Nanobody variants against a Methylacidimicrobium DsrE/DsrF-like family protein

The target is a DsrE/DsrF-like family protein from Methylacidimicrobium.

Target sequence: MPGPPSPKQICLLLTVDRRSERFASFLQALEERRKQGDLVYLYCLDEGIREIDSFIPQAGPQLRLFGCAYAAMRRSLPRNPEVLYGGLGLLADLISGTDELLAF

Starting nanobody, numbered sequentially like the target: EVQLVESGGGVVQPGGSLRLSCAASGFTFRRSLMSWVRQAPGKGPEWVSAIFGGGGNIFYADSVKGRFTISRDNSKNTLYLQMNSLRPEDTALYYCAKDATPGDDLAKAISSQGTLVTVSS

Predicted starting complex, target first:
């Protein structure tokens, strides 16, 4: 019998805040991928940047946190020193460095 | 098994330069975020810098920005840190780490002996 599949590296994009129905879908996907042992690179942009601090307690080997610098600047949000910020170039590197992309 | 071996540390005067190397094996280096973490005597670990697999996205702690340059050579599975304008407060044991970000438990991210940098008159 074949062994279990290797863990995947997954890029999750979060564009909405917690008031959106898509935020609940995001949380479900995040939990499912972590239960599968996948390594999640979370990139928050647009309204999703407002939620990034709430994930800091979960940060670690299976959840790495990234933020859109432009989105934070436009919303006058301070940069959290525990998060790495960038732009479309960072997003491109996250996509090319992961096996799968899911957007919310 | 992930293996990381640092080298290039030494004793330099303030204002001097050193280049650290980290030889990596046991994982897909070219796809990994690679980081430098340092630990000064009597202090906890401090995240210094990171570079993504393609080499285009580079991050620095404010305390080293403008003075240190991180780079990588994916064909040699090697990570580098060029340290210029060194100061006494840069004295530390320097470690490379796989996938370490500022928000991690950095003590758990260290898996190697490190290389000692001493900046002293």
């Amino acid at each position: 019998m074949p062994g279990p599949p290797s863990p995947k590296q997954i890029c999750l994009l979060l564009t909405v805040d917690r008031r959106s129905e898509r935020f609940a879908s995001f949380l479900q996907a995040l939990e499912e991928r972590r239960k599968q042992g996948d390594l999640v690179y979370l990139y928050c942009l647009d309204e999703g940047i407002r939620e990034i601090d709430s994930f800091i307690p979960q940060a670690g080997p299976q959840l790495r946190l990234f933020g859109c610098a432009y989105a934070a600047m436009r919303r006058s949000l301070p940069r959290n020193p525990e998060v790495l910020y960038g732009g479309l170039g960072l997003l491109a590197d996250l996509i090319s460095g992961t096996d799968e992309l899911l957007a919310f | 098994e992930v293996q990381l071996v640092e080298s290039g540390g030494g004793v330099v005067q303030p204002g001097g330069s050193l280049r650290l190397s980290c030889a990596a094996s046991g994982f897909t280096f070219r796809r990994s975020l690679m980081s430098w973490v340092r630990q000064a005597p009597g202090k906890g670990p401090e995240w210094v810098s990171a570079i993504f697999g393609g080499g285009g996205n580079i991050f620095y702690a404010d305390s080293v920005k403008g003075r240190f340059t991180i780079s990588r050579d994916n064909s040699k599975n090697t990570l580098y840190l060029q340290m210029n304008s060194l100061r006494p407060e840069d004295t530390a044991l320097y470690y490379c780490a796989k996938d370490a970000t500022p928000g991690d438990d950095l003590a758990k991210a260290i898996s190697s002996q490190g290389t000692l940098v001493t900046v002293s008159s």

All structures and effects reported here come from computational prediction, not measurement.

1. Once N57S+F59Y is in the sequence, predicted affinity is about unchanged, and the starting design remains the running best. Binder N57 hydrogen-bonds to target D93 and the backbone of G89 and L90, whereas the shorter serine keeps only the bonds to D93. Binder Y59 lies against target L84, as the phenylalanine does, but loses L90. A new contact between binder D104 and target R64 may help offset these losses.

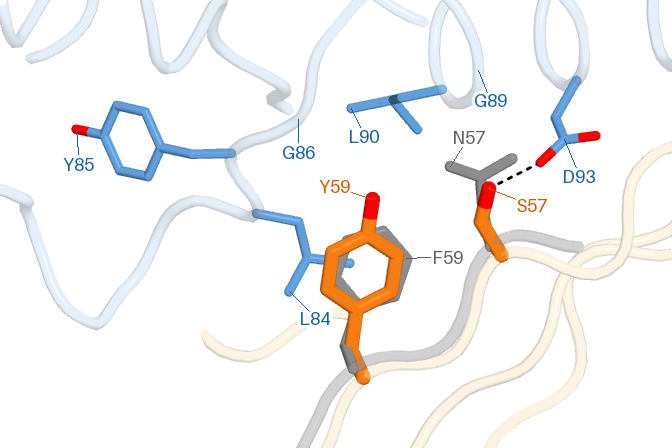
N57S+F59Y near target L84, L90 and D93, with old side chains gray, new ones orange and target residues blue. Throughout, dashed lines are the polar contacts of just the one model drawn; only those that persist from model to model count as bonds in the text.

2. With D99Q+G103K, binding is expected to decrease relative to the running best. Binder D99 hydrogen-bonds to target Y41 and, through its backbone, to R64, while binder G103 grazes target E82. The variant cannot be placed reliably, so the cost of removing the acid cannot be separated from that of replacing a flexible glycine.

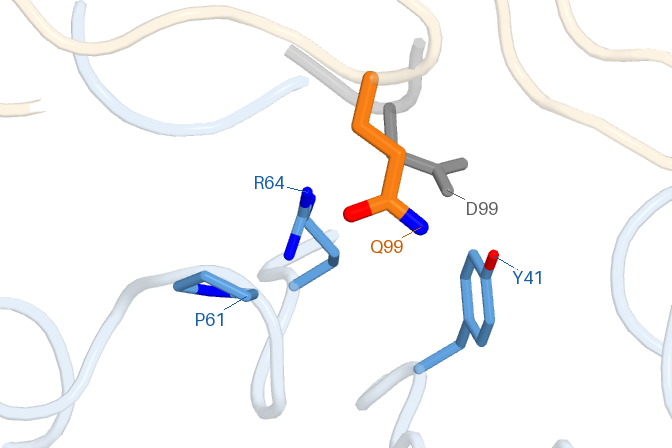
D99Q, overlaid on the earlier design's pose, with target Y41, P61 and R64.

3. The mutation is D104V, and the predicted hold on the target is tighter. A salt bridge to target R64 gives way to valine packing against G60 and R64, suggesting that a compact nonpolar group suits this spot better than a charge. Binder R31 also gains a hydrogen bond to the target T98 backbone, and binder D99 meets target L39. D104V is carried forward.

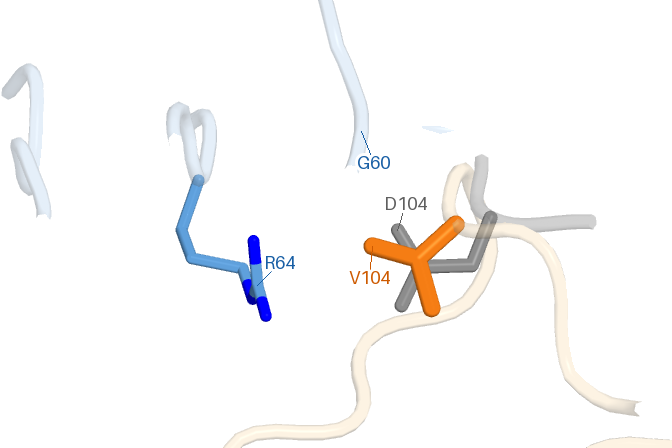
D104V beside target G60 and R64.

4. D99E makes predicted binding weaker. Glutamate preserves the charge and the hydrogen bonds to target Y41 and R64 but loses contact with L39. Binder T101 also leaves target R64, and binder R31 loses its bond to target T98. The extra methylene probably disturbs a close fit.

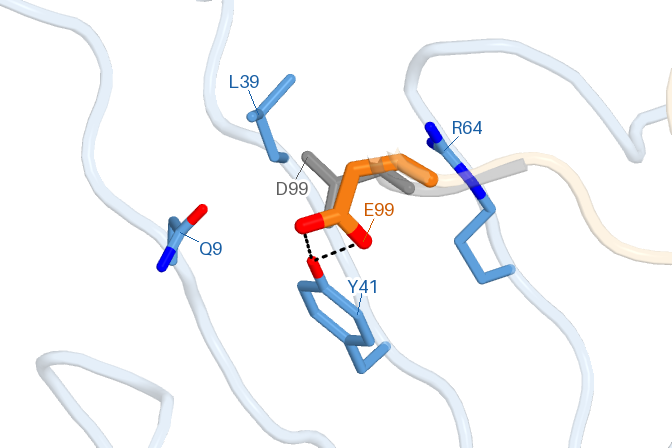
D99E among target Q9, L39, Y41 and R64.

5. Once L33W is in the sequence, computed affinity is far lower. Binder L33 only brushes target Y41 and F66, and the tryptophan variant has no dependable placement. Light contact evidently need not mean room for a large ring.

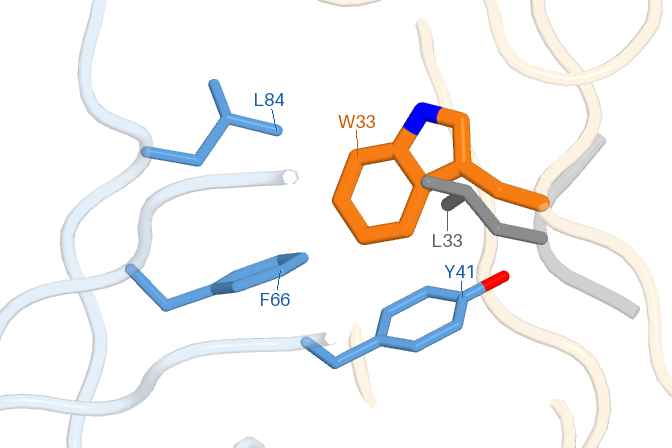
L33W with target Y41, F66 and L84.

6. For F52R, binding is expected to fall far below that of the running best. Binder F52 rests against target F66, L90, D93 and L94, a mostly hydrophobic patch. The variant's binding mode is uncertain, but burying a charge in place of the aromatic ring is a likely penalty.

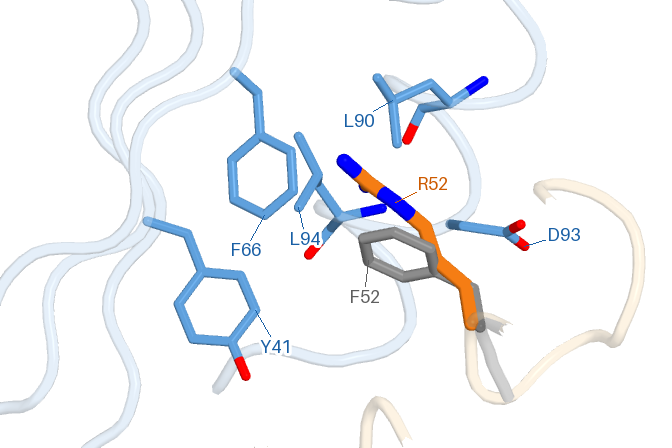
F52R, overlaid on the earlier design's pose, with target F66, L90, D93 and L94.

7. The mutation is F59Y alone, and the modelled hold is looser. The ring still contacts target L84 and L90, but its new hydroxyl gains no hydrogen bond, and binder N57 loses its packing against target L90. In this background, the hydroxyl may unsettle the neighboring fit without compensation.

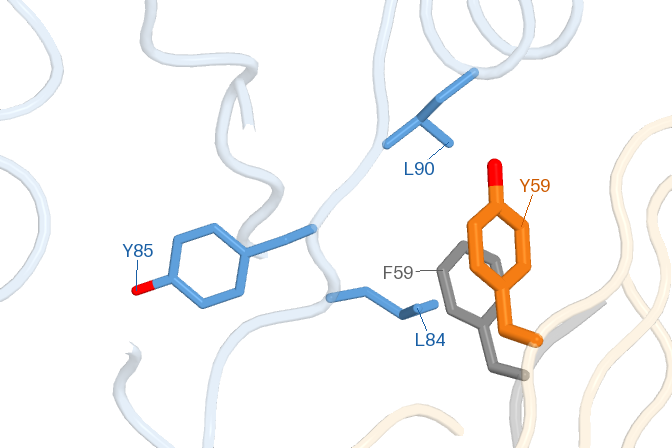
F59Y beside target L84, Y85 and L90.

8. G54H makes predicted binding essentially no different and is not kept. Binder G54 sits just within reach of target D93, whereas histidine lies against target S96 and hydrogen-bonds to it. The new contacts may only repay the cost of displacing water and restraining a side chain.

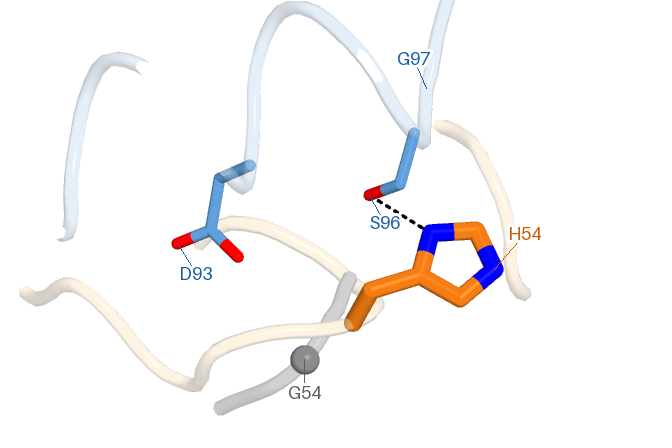
G54H near target D93, S96 and G97.

9. With G54R in the sequence, predicted affinity is about unchanged, and glycine stays. Arginine turns a marginal contact with target D93 into a salt bridge. Such pairs often contribute little when exposed to water, which may apply here.

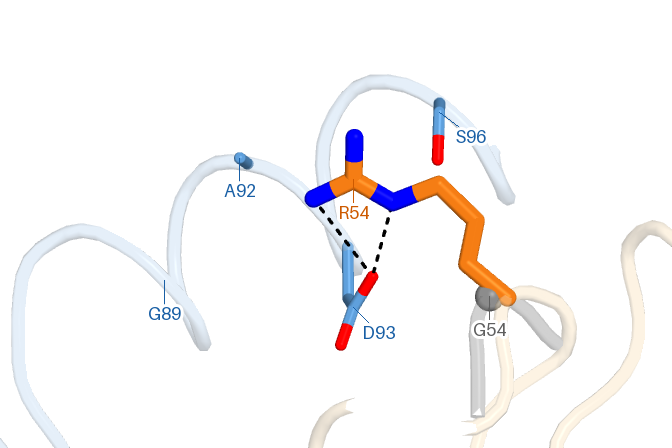
G54R with target G89, A92, D93 and S96.

10. For R31H, binding is expected to decrease sharply relative to the running best. Binder R31 contacts target G97, hydrogen-bonds to the T98 backbone and forms a salt bridge with target D99. Histidine is shorter and mostly neutral, and the variant yields no reliable complex. A flexible, positively charged side chain plausibly matters here.

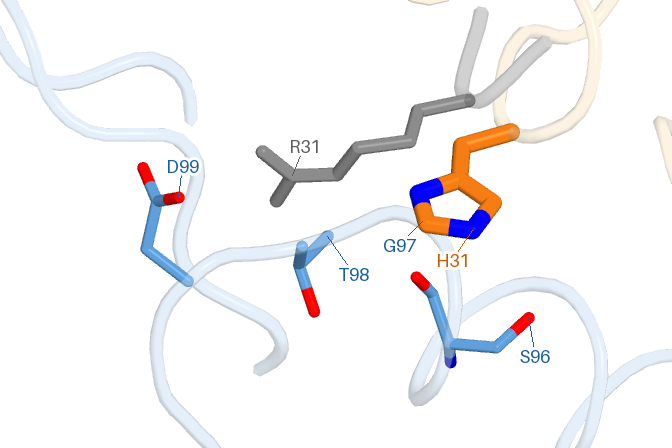
R31H near target S96, G97, T98 and D99.

11. The mutation is A109L, and the predicted hold is tighter. Alanine has no consistent target contact, and leucine only skims target R64, while binder R31 gains a hydrogen bond to the target S96 backbone. These small changes do not clearly explain the gain, which may be indirect. A109L joins D104V in the running best.

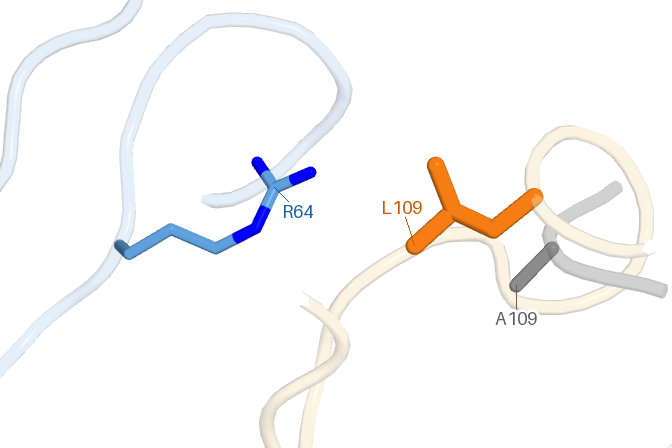
A109L beside target R64.

12. G54R+K98F makes predicted binding weaker. Binder R54 merely grazes target S96, and F98 cannot make the lysine's hydrogen bond to target Q9. Binder D99 gains a salt bridge with target R64 but loses L39, and binder R31 loses its bond to target T98. Because G54R alone is neutral in the preceding background, K98F is the likelier cause, although it is not tested separately.

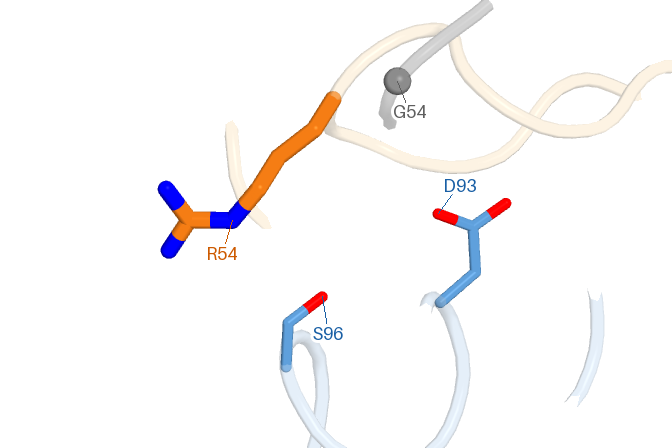
G54R with target D93 and S96.

13. Once G55V is in the sequence, computed affinity is lower. Neither residue contacts the target steadily, so local contacts offer no explanation. Elsewhere, binder F52 loses target F66 as binder L33 gains it, binder K98 loses its bond to target Q9, and binder R31 switches from the backbone of target T98 to that of G97. In this background, valine may shift how the binder sits.

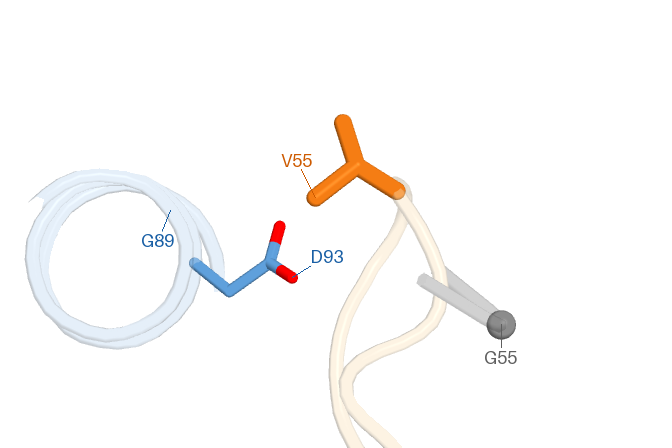
G55V near target G89 and D93, with the old binder overlaid on the new pose.

14. With R31K+N57S+F59Y, binding is expected to increase relative to the running best. Binder Y59 keeps target L84, exchanges L90 for Y85 and hydrogen-bonds to the Y85 backbone. Binder S57 gives up target G89 and L90 but bonds to D93 through both backbone and side chain. Binder K31 loses the arginine's hydrogen bonds yet keeps a positive charge near target D99.

The bond to target Y85, absent from the earlier F59Y variants, may contribute, but no single mutation can be credited. All three are carried forward.

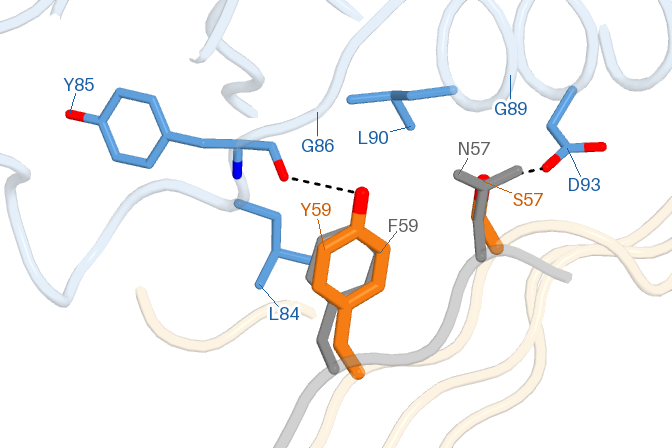
N57S+F59Y with target L84, Y85, G89, L90 and D93.

15. The mutation is S57D, and the modelled hold is looser. Aspartate reaches the target L90 backbone but forfeits the serine's hydrogen bonds to target D93 and places a negative charge beside that acid. Repulsion and the lost bonds probably outweigh the new contact.

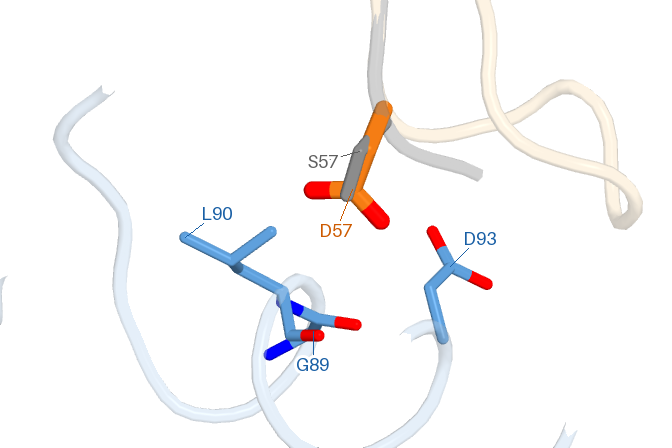
S57D near target G89, L90 and D93.

16. G55V+S57T makes predicted binding stronger. Threonine retains the serine's hydrogen bonds to target D93, and the backbones of binder G54 and V55 now bond to that residue too. The two β-branched residues may favor a loop shape that cups the acid. G55V alone is unfavorable in an earlier background and S57T is not tested alone, so the gain is assigned to the pair. Both are kept.

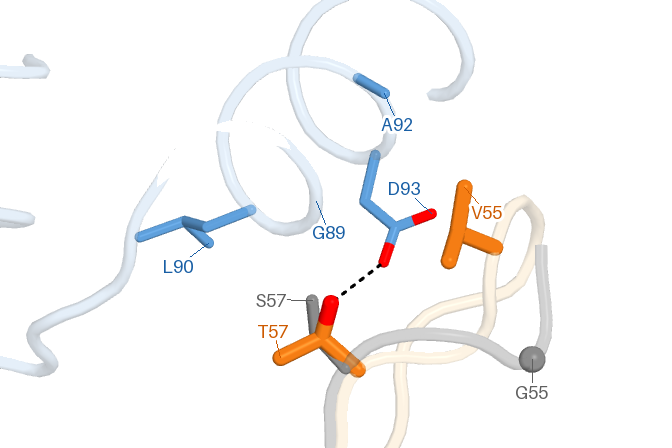
G55V+S57T with target G89, L90, A92 and D93.

17. Once G54N+P102H+V104Y is in the sequence, predicted affinity is far lower. In the running best, binder G54 bonds to target D93, P102 sits against target E82 and L84, and V104 meets target G60 and R64. No trustworthy arrangement emerges for the variant. Replacing glycine and proline could reshape two loops, and the added bulk could crowd the interface, but these effects cannot be separated.

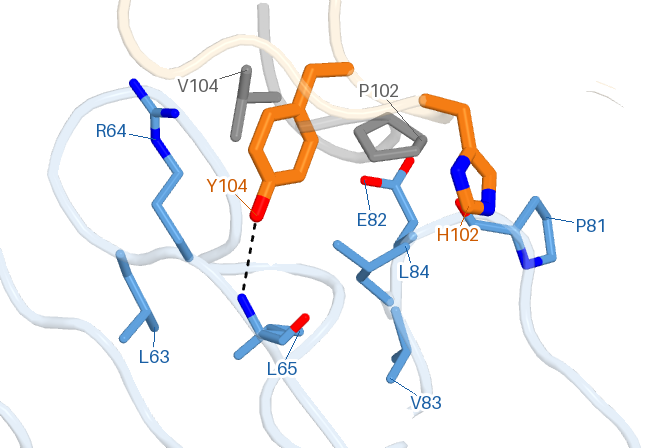
P102H+V104Y near target R64, P81, E82 and L84.

18. K31Y+V55H+V104Y makes predicted binding weaker. Each ring adds packing: binder Y31 with target S96, H55 with target G89, and Y104 with target P61. However, binder position 31 loses its charge, and binder T101 loses contact with target F66. These losses may outweigh the additions, though no mutation is isolated.

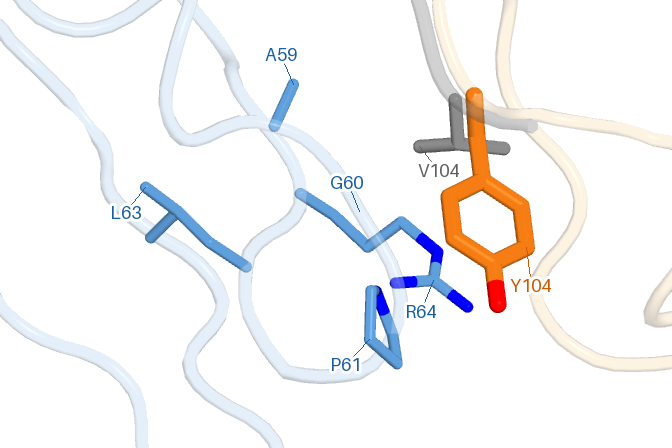
V104Y beside target G60, P61 and R64.

The best design overall is variant 16, which carries R31K+G55V+N57T+F59Y+D104V+A109L and is predicted to bind far better than the starting design.

Final sequence: EVQLVESGGGVVQPGGSLRLSCAASGFTFRKSLMSWVRQAPGKGPEWVSAIFGGVGTIYYADSVKGRFTISRDNSKNTLYLQMNSLRPEDTALYYCAKDATPGVDLAKLISSQGTLVTVSS

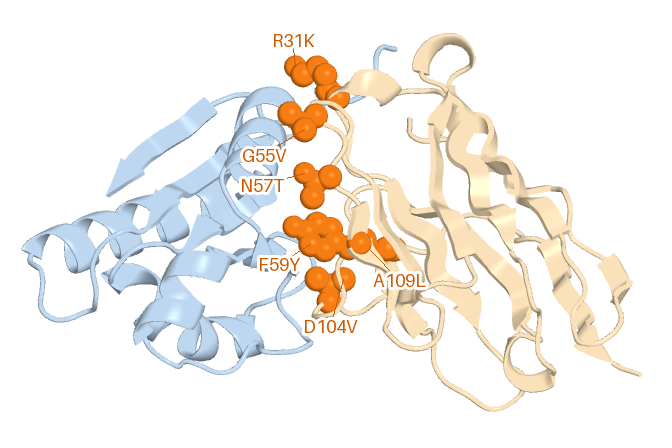
The whole final complex, with the target pale blue, the binder pale orange and side chains that differ from the start as orange spheres.

The predictions favor a binder that covers the target's hydrophobic residues with aromatic rings: F52 against target F66 and helical L90 and L94, and W47 and Y59 against strand residue L84. Tyrosine at 59 accompanies a gain only where it also bonds to the target Y85 backbone. Target D93 is the polar anchor, held by the binder backbone from 54 to 57 and a small hydroxyl side chain at 57, with V55 and T57 favored as a pair.

In the binder's long third loop, the predictions favor K98 for target Q9 and a short acid at 99 for target L39, Y41 and R64. Binder T101 and P102 lie against target L84, a compact nonpolar residue at 104 meets target G60 and R64, and leucine is preferred to alanine at 109. In the first loop, position 31 appears to suit lysine or arginine.

The predictions disfavor arginine at binder position 52, tryptophan at 33, histidine at 31, an acid at 57 and a longer acid at 99. Extra side-chain contacts at 54 bring no computed benefit, so an added salt bridge or ring is not in itself an improvement.